The target was the transcription antitermination protein NusB from Chlamydiota.

Target sequence: MAIPQQKMRELVFQMLYSHDVGHVNETDMVAFLMAELSVTRQAVKQAQERVRQLLTHQTEIDALITQNTSSYEFDRIHSVERNVLRLGVFELLYDDAIPPKVAIAEALRLAKKFGSPESVSFVNAIIDGIYQKSAPKQQPD

Starting nanobody, numbered sequentially along the chain: QLQLVESGGGLVQAGGSMRLSCAASRNYGFAKYGWHRQAPGKQRELVAKILIDVTFYADSVKGRFTISRDNTKNTVYLQMNSLKVEDTAVYYCAADVPKTGLKYWGQGTQVTVSS

All structures and effects here were computed rather than measured, with each effect judged from the predicted interface.

The first variant introduced Ile52Asn into CDR2 of the starting nanobody, the initial template, and was predicted to impair binding severely. Ile52 had packed against the target's Leu64, Leu93, Lys133 and Ser134, whereas the variant could not be placed on the target with confidence. Asparagine is similar in size but polar, so it probably made a poor partner for the two leucines.

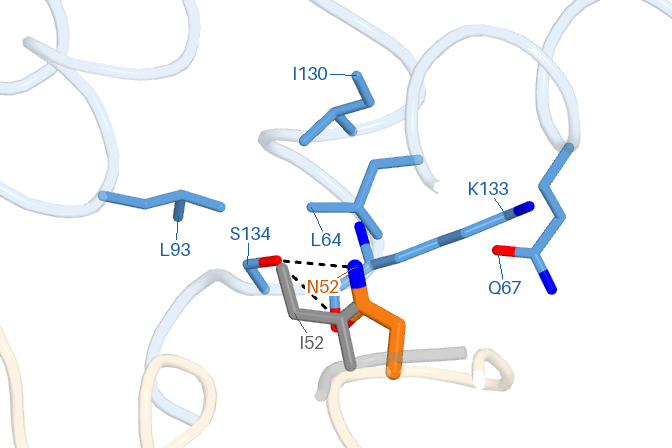
Ile52Asn near target Leu64, Leu93, Lys133 and Ser134, with the old side chain in gray, the new one in orange and target residues in blue. Dashes in these pictures mark polar contacts in a single prediction; a bond that most other predictions lack is treated as absent in the text.

With Gly29Ala in CDR1, predicted binding was essentially unchanged. Glycine had only grazed the target's Ser134, and alanine made an equally marginal contact with its Pro136. Elsewhere, the binder's Phe30 gained packing against target Leu92 and Tyr131, and its Leu51 against target Leu93. These additions brought no clear benefit, and the template was kept.

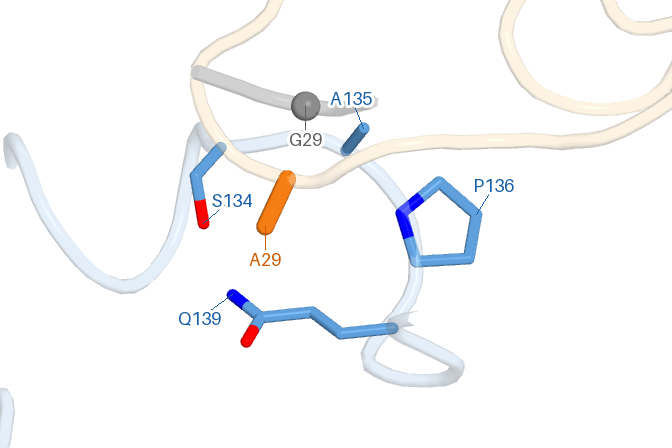
Gly29Ala beside target Ser134, Ala135 and Pro136.

The CDR2 pair Lys49His+Val54Phe had a strongly negative predicted effect. In the template, Lys49 formed a salt bridge with target Glu60, and Val54 rested on the target helix bearing Ala63, Leu64 and Gln67. No reliable complex emerged for the variant. Histidine is shorter than lysine and mostly uncharged, while phenylalanine needs much more room than valine, so either mutation could have been responsible.

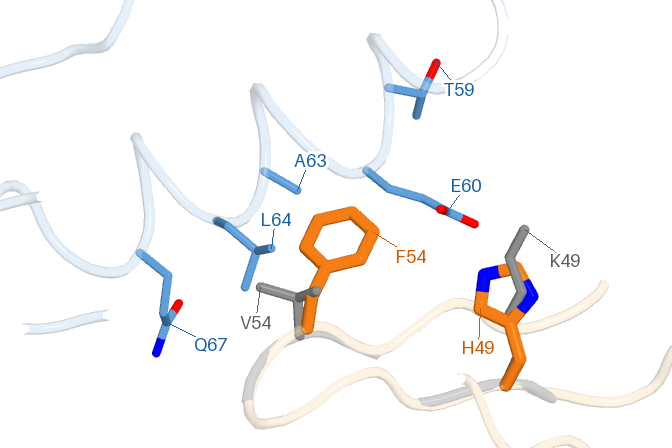
Lys49His+Val54Phe overlaid on the template's pose, with target Glu60, Ala63, Leu64 and Gln67.

Predicted affinity was much lower for Phe30Arg+Lys32Asp in CDR1. Phe30 had packed against target Leu93 and Ser134, and Lys32 had paired with target Glu60. The variant's position was uncertain, but chemistry suggested two problems: arginine brought a charge to a partly hydrophobic contact, and aspartate replaced an attraction to Glu60 with a likely repulsion.

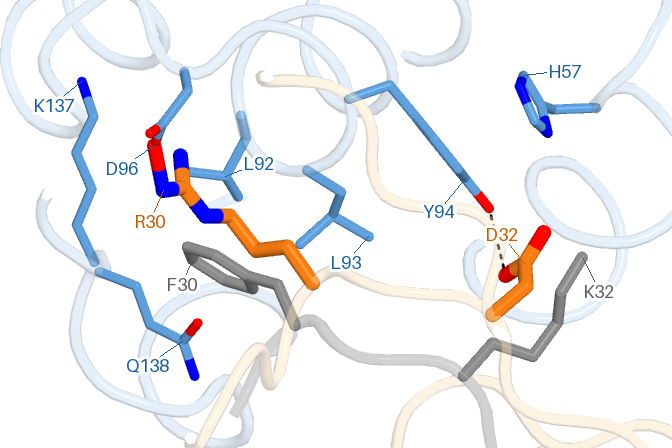
Phe30Arg+Lys32Asp with target His57, Leu93, Tyr94 and Asp96.

Ile52His+Lys99Tyr, spanning CDR2 and CDR3, was predicted to weaken binding greatly. It removed both the isoleucine lying against target Leu64 and Leu93 and a lysine in contact with target Asp96, and the resulting model was too uncertain to show new contacts. A polar ring beside the leucines or the loss of positive charge near the aspartate might each have contributed.

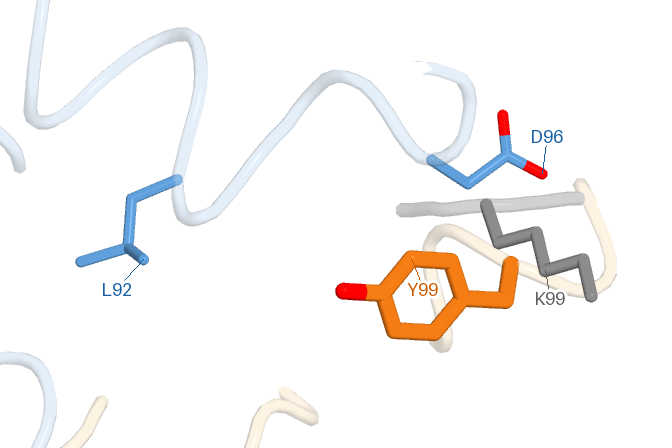
Lys99Tyr overlaid on the template's pose, near target Leu92 and Asp96.

For Ile52Trp+Asp53Thr, predicted binding was sharply reduced. The template used these neighbouring residues to pack against target Leu64 and Leu93 and to form a salt bridge with target Lys133, while the variant found no convincing orientation. Tryptophan may have been too bulky, and threonine could not supply the negative charge. The two effects could not be separated.

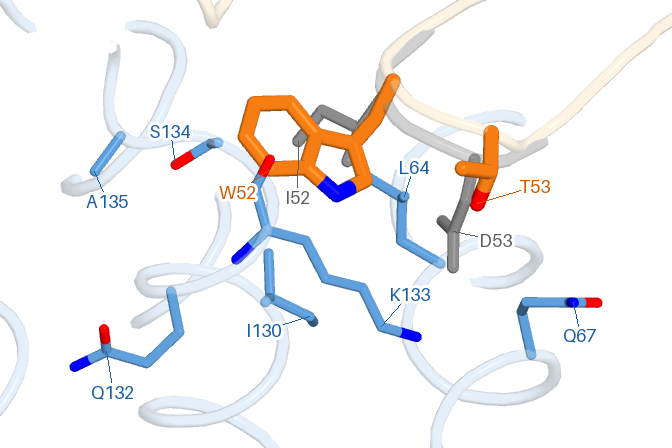
Ile52Trp+Asp53Thr superimposed on the template's pose, with target Leu64, Gln67, Lys133 and Ser134.

Asp53Trp on its own was predicted to impair binding heavily. It exchanged the salt-bridge partner of target Lys133 for a large neutral ring, and no dependable binding geometry remained. This showed that position 53 was sensitive in its own right, whether through lost charge, added bulk or both.

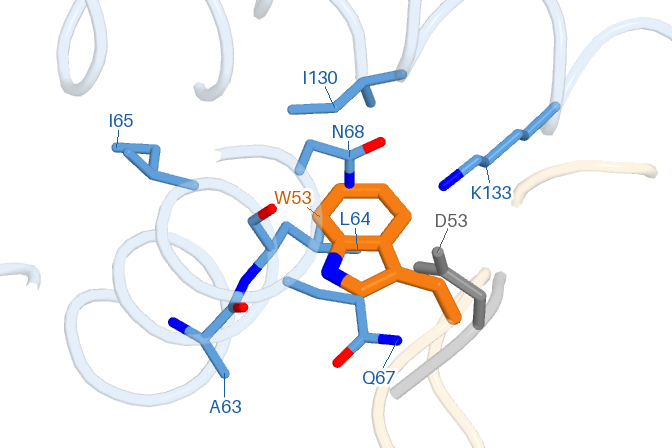
Asp53Trp laid onto the template's pose, among target Leu64, Gln67, Asn68 and Lys133.

The predicted effect of Ile52Phe was strongly negative. Although phenylalanine is also hydrophobic, it yielded no trustworthy counterpart to isoleucine's contacts with target Leu64, Leu93, Lys133 and Ser134. Hydrophobicity alone therefore seemed insufficient, and the site probably suited a branched aliphatic side chain better than a broad, rigid ring.

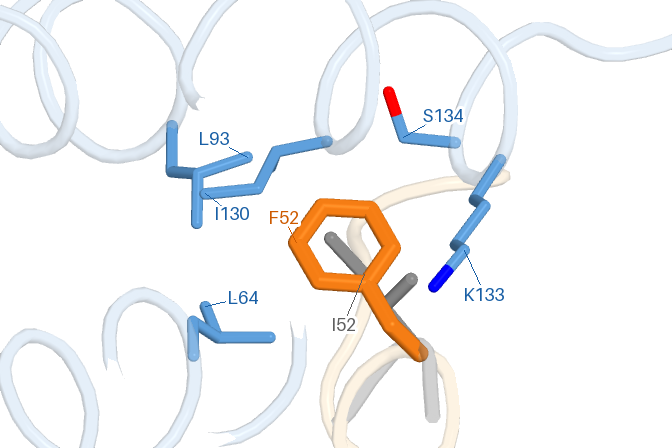
Ile52Phe overlaid on the template's pose, with target Leu64, Leu93, Ile130, Lys133 and Ser134.

Leu51Tyr+Val54Tyr gave a far lower predicted affinity. Both original side chains lay along one target helix, Leu51 against its Glu60 and Leu64, and Val54 against its Ala63, Leu64 and Gln67. The variant could not be positioned reliably. One or both tyrosines may have been too large to let CDR2 sit close to that helix.

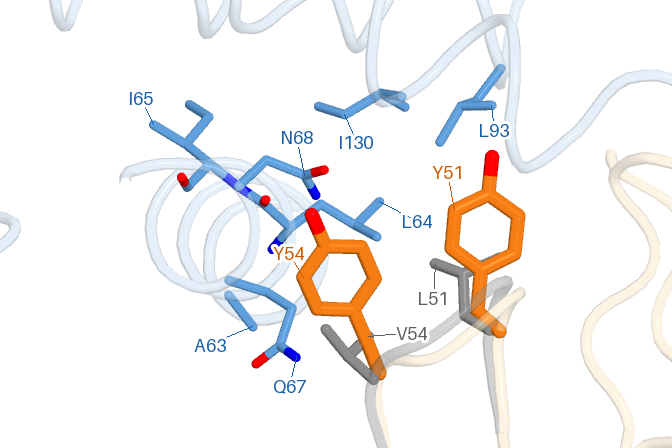
Leu51Tyr+Val54Tyr superimposed on the template's pose, beside target Ala63, Leu64, Gln67 and Leu93.

Asp53Tyr was predicted to weaken binding markedly. The salt bridge to target Lys133 was no longer possible, and the nanobody had no well-defined placement. Tyrosine can form hydrogen bonds, but like tryptophan it is large and neutral, which again suggested a preference for a small acidic residue here.

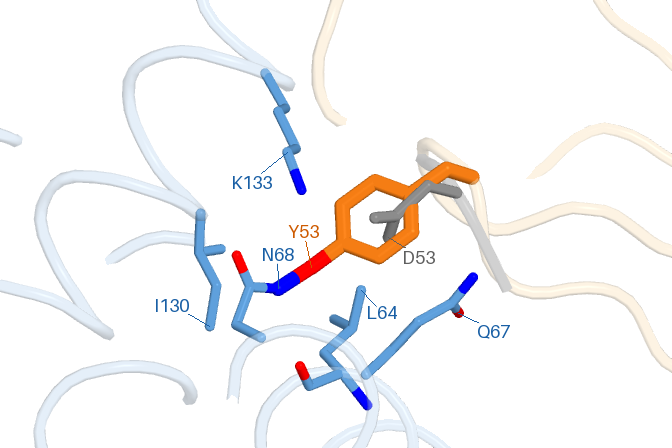
Asp53Tyr with target Gln67, Asn68 and Lys133.

With Gly29Pro+Asp53Ala, predicted binding was greatly reduced. Gly29 had only brushed target Ser134, while Asp53 had paired with target Lys133, and the variant's contacts could not be established. Alanine removed the charge without adding bulk, which was consistent with a role for the salt bridge. However, proline restricts the backbone and could itself have distorted CDR1.

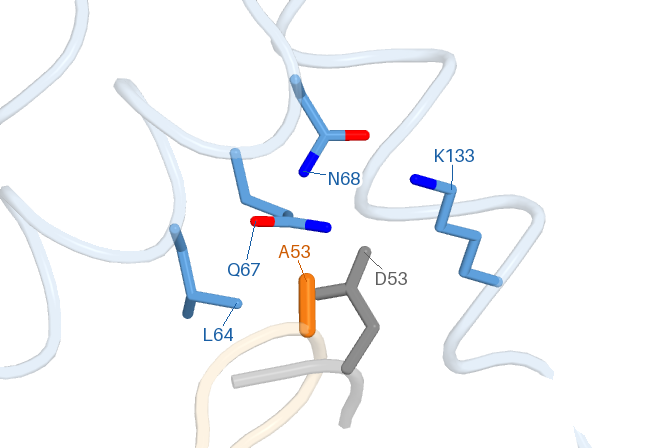
Asp53Ala laid onto the template's pose, near target Gln67, Asn68 and Lys133.

Asn27Ile in CDR1 left predicted binding about the same. Asparagine had made glancing contact with target Pro136 and Lys137, and isoleucine only just reached target Gln138. The binder's Phe30 also gained packing against target Tyr131. Position 27 appeared too peripheral for added hydrophobicity to matter, and the starting nanobody remained the template.

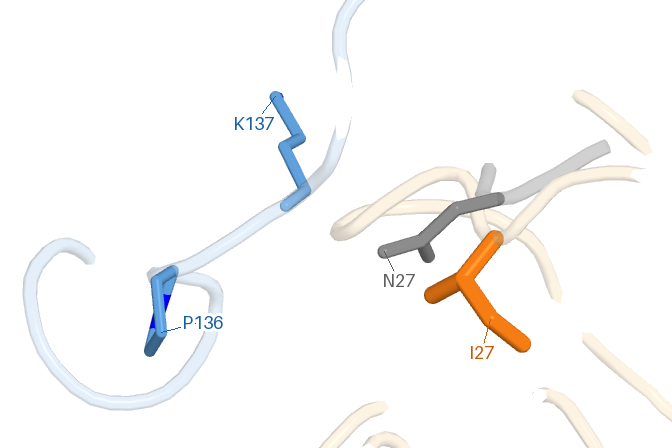
Asn27Ile beside target Pro136 and Lys137.

Pro98Leu+Lys99Arg in CDR3 was predicted to improve binding. Leu98 packed against target Tyr94, as proline had. Where Lys99 had contacted only target Asp96, Arg99 kept that contact, packed against target Leu93 and Pro100, and formed hydrogen bonds to the target backbone at Leu92 and Ile98. Arginine's guanidinium group can donate hydrogen bonds to several backbone carbonyls at once, which offered a plausible explanation. Replacing proline might also have let the loop adjust, however, and neither mutation was tested alone. Both were carried forward in the new template.

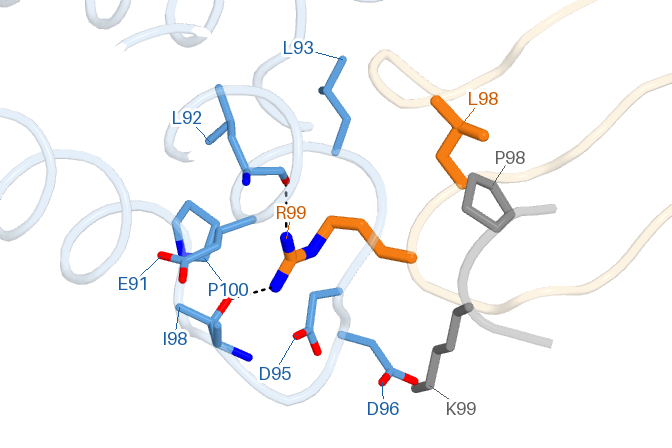
Pro98Leu+Lys99Arg with target Leu92, Leu93, Asp96, Ile98 and Pro100.

On this template, Arg26Phe+Val54Met had a large negative predicted effect. Arg26 in CDR1 had skimmed the target's terminal Gln139, Pro140 and Asp141, while Val54 had sat against target Ala63, Leu64 and Gln67. The variant gave no credible complex. Methionine might have crowded the helix, as suspected for the aromatic residues at position 54, but the loss of arginine near the target's acidic end could not be excluded as a cause.

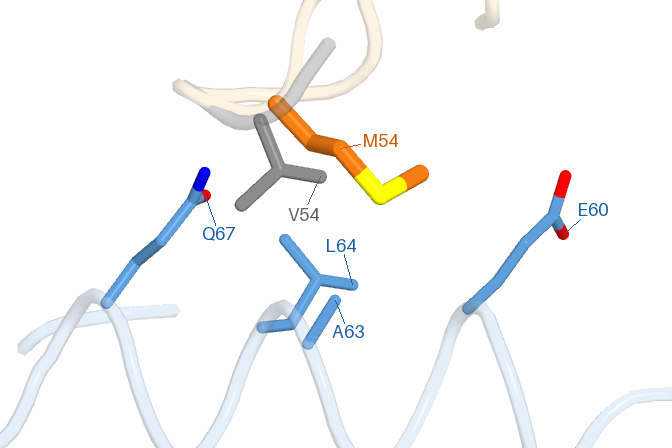
Val54Met beside target Glu60, Ala63, Leu64 and Gln67.

Gly29Ala, now added to the template carrying Leu98 and Arg99, was predicted to strengthen binding. Glycine had made only faint contact with target Ser134 and Ala135, whereas alanine packed against Ala135. The same mutation had been neutral in the starting nanobody, so the CDR3 changes may have shifted the interface enough for a methyl group to become useful. This variant became the template.

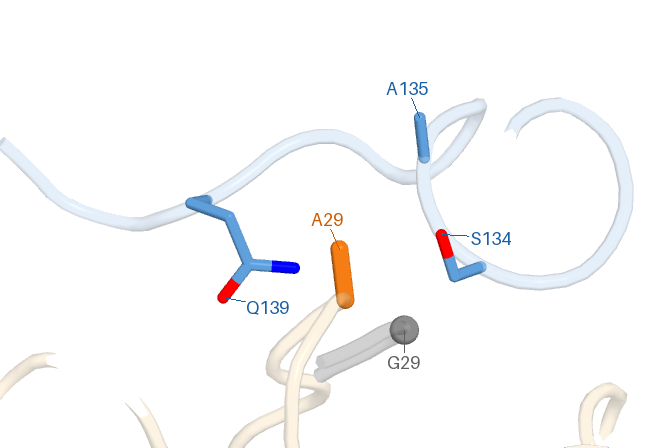
Gly29Ala with target Ser134, Ala135 and Gln139.

When Ile52Asn was introduced into this template, predicted affinity was lower. Asparagine retained packing against target Leu64 and Lys133 and formed a hydrogen bond to target Ser134, but lost isoleucine's contact with target Leu93. The binder's Leu51 also lost contact with target Glu60, and its Asp53 lost both the packing against target Gln67 and the salt bridge to target Lys133. The hydrogen bond apparently did not compensate for this loosening of CDR2. The penalty was milder than in the starting nanobody, perhaps because the other loops now helped hold the complex in place, but the mutation was not retained.

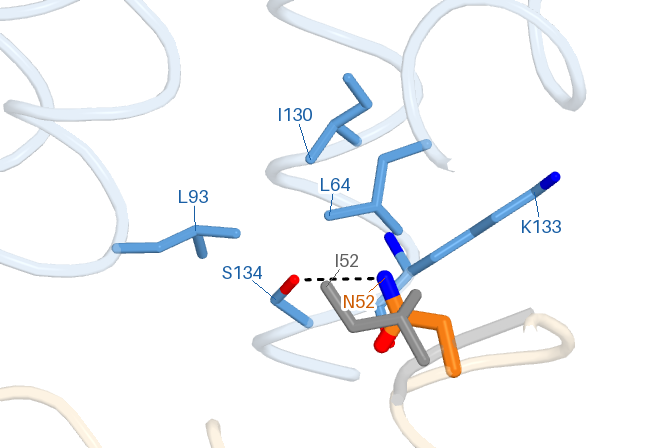
Ile52Asn among target Leu64, Leu93, Lys133 and Ser134.

The best design overall was Gly29Ala+Pro98Leu+Lys99Arg. Its predicted binding was greatly improved over that of the starting nanobody, although its interface was modelled with only moderate confidence.

Final sequence: QLQLVESGGGLVQAGGSMRLSCAASRNYAFAKYGWHRQAPGKQRELVAKILIDVTFYADSVKGRFTISRDNTKNTVYLQMNSLKVEDTAVYYCAADVLRTGLKYWGQGTQVTVSS

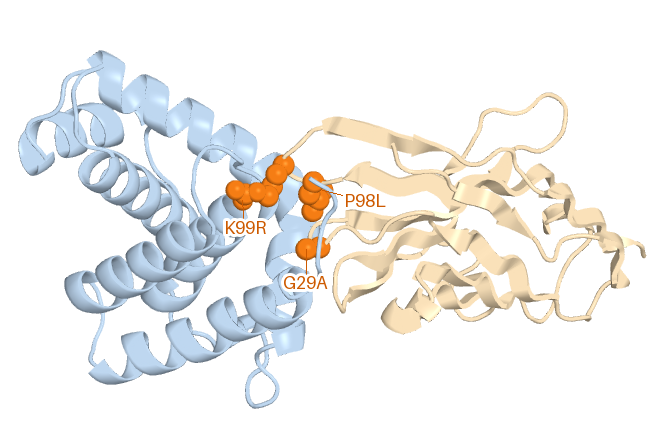
The final complex, with the target in pale blue, the nanobody in pale orange and the side chains that differ from the start as orange spheres.

Taken together, the predictions favored a binder with compact aliphatic residues in CDR2: Leu51, Ile52 and Val54 around target Leu64, with Ile52 also reaching target Leu93. The binder's Phe56 lay against target Thr59, Glu60 and Ala63, and its Phe30 against target Leu93, Pro100 and Ser134. Complementary charges accompanied this packing. The binder's Lys32 and Lys49 paired with target Glu60, while its Asp53 paired with target Lys133 and formed a hydrogen bond to target Asn68.

In CDR3, the predictions favored the combination of Leu98 against target Tyr94 and Arg99, which in the final model formed hydrogen bonds to the target backbone at Glu91, Leu92, Asp95 and Ile98. With that pair present, they also favored alanine at binder position 29, against target Ala135. They disfavored polar or aromatic replacements for the binder's Ile52 and large neutral rings in place of its Asp53. Less certainly, because the evidence came only from paired mutations, they argued against enlarging the binder's Leu51 or Val54, placing a charge at its position 30, or removing the lysines that faced target Glu60.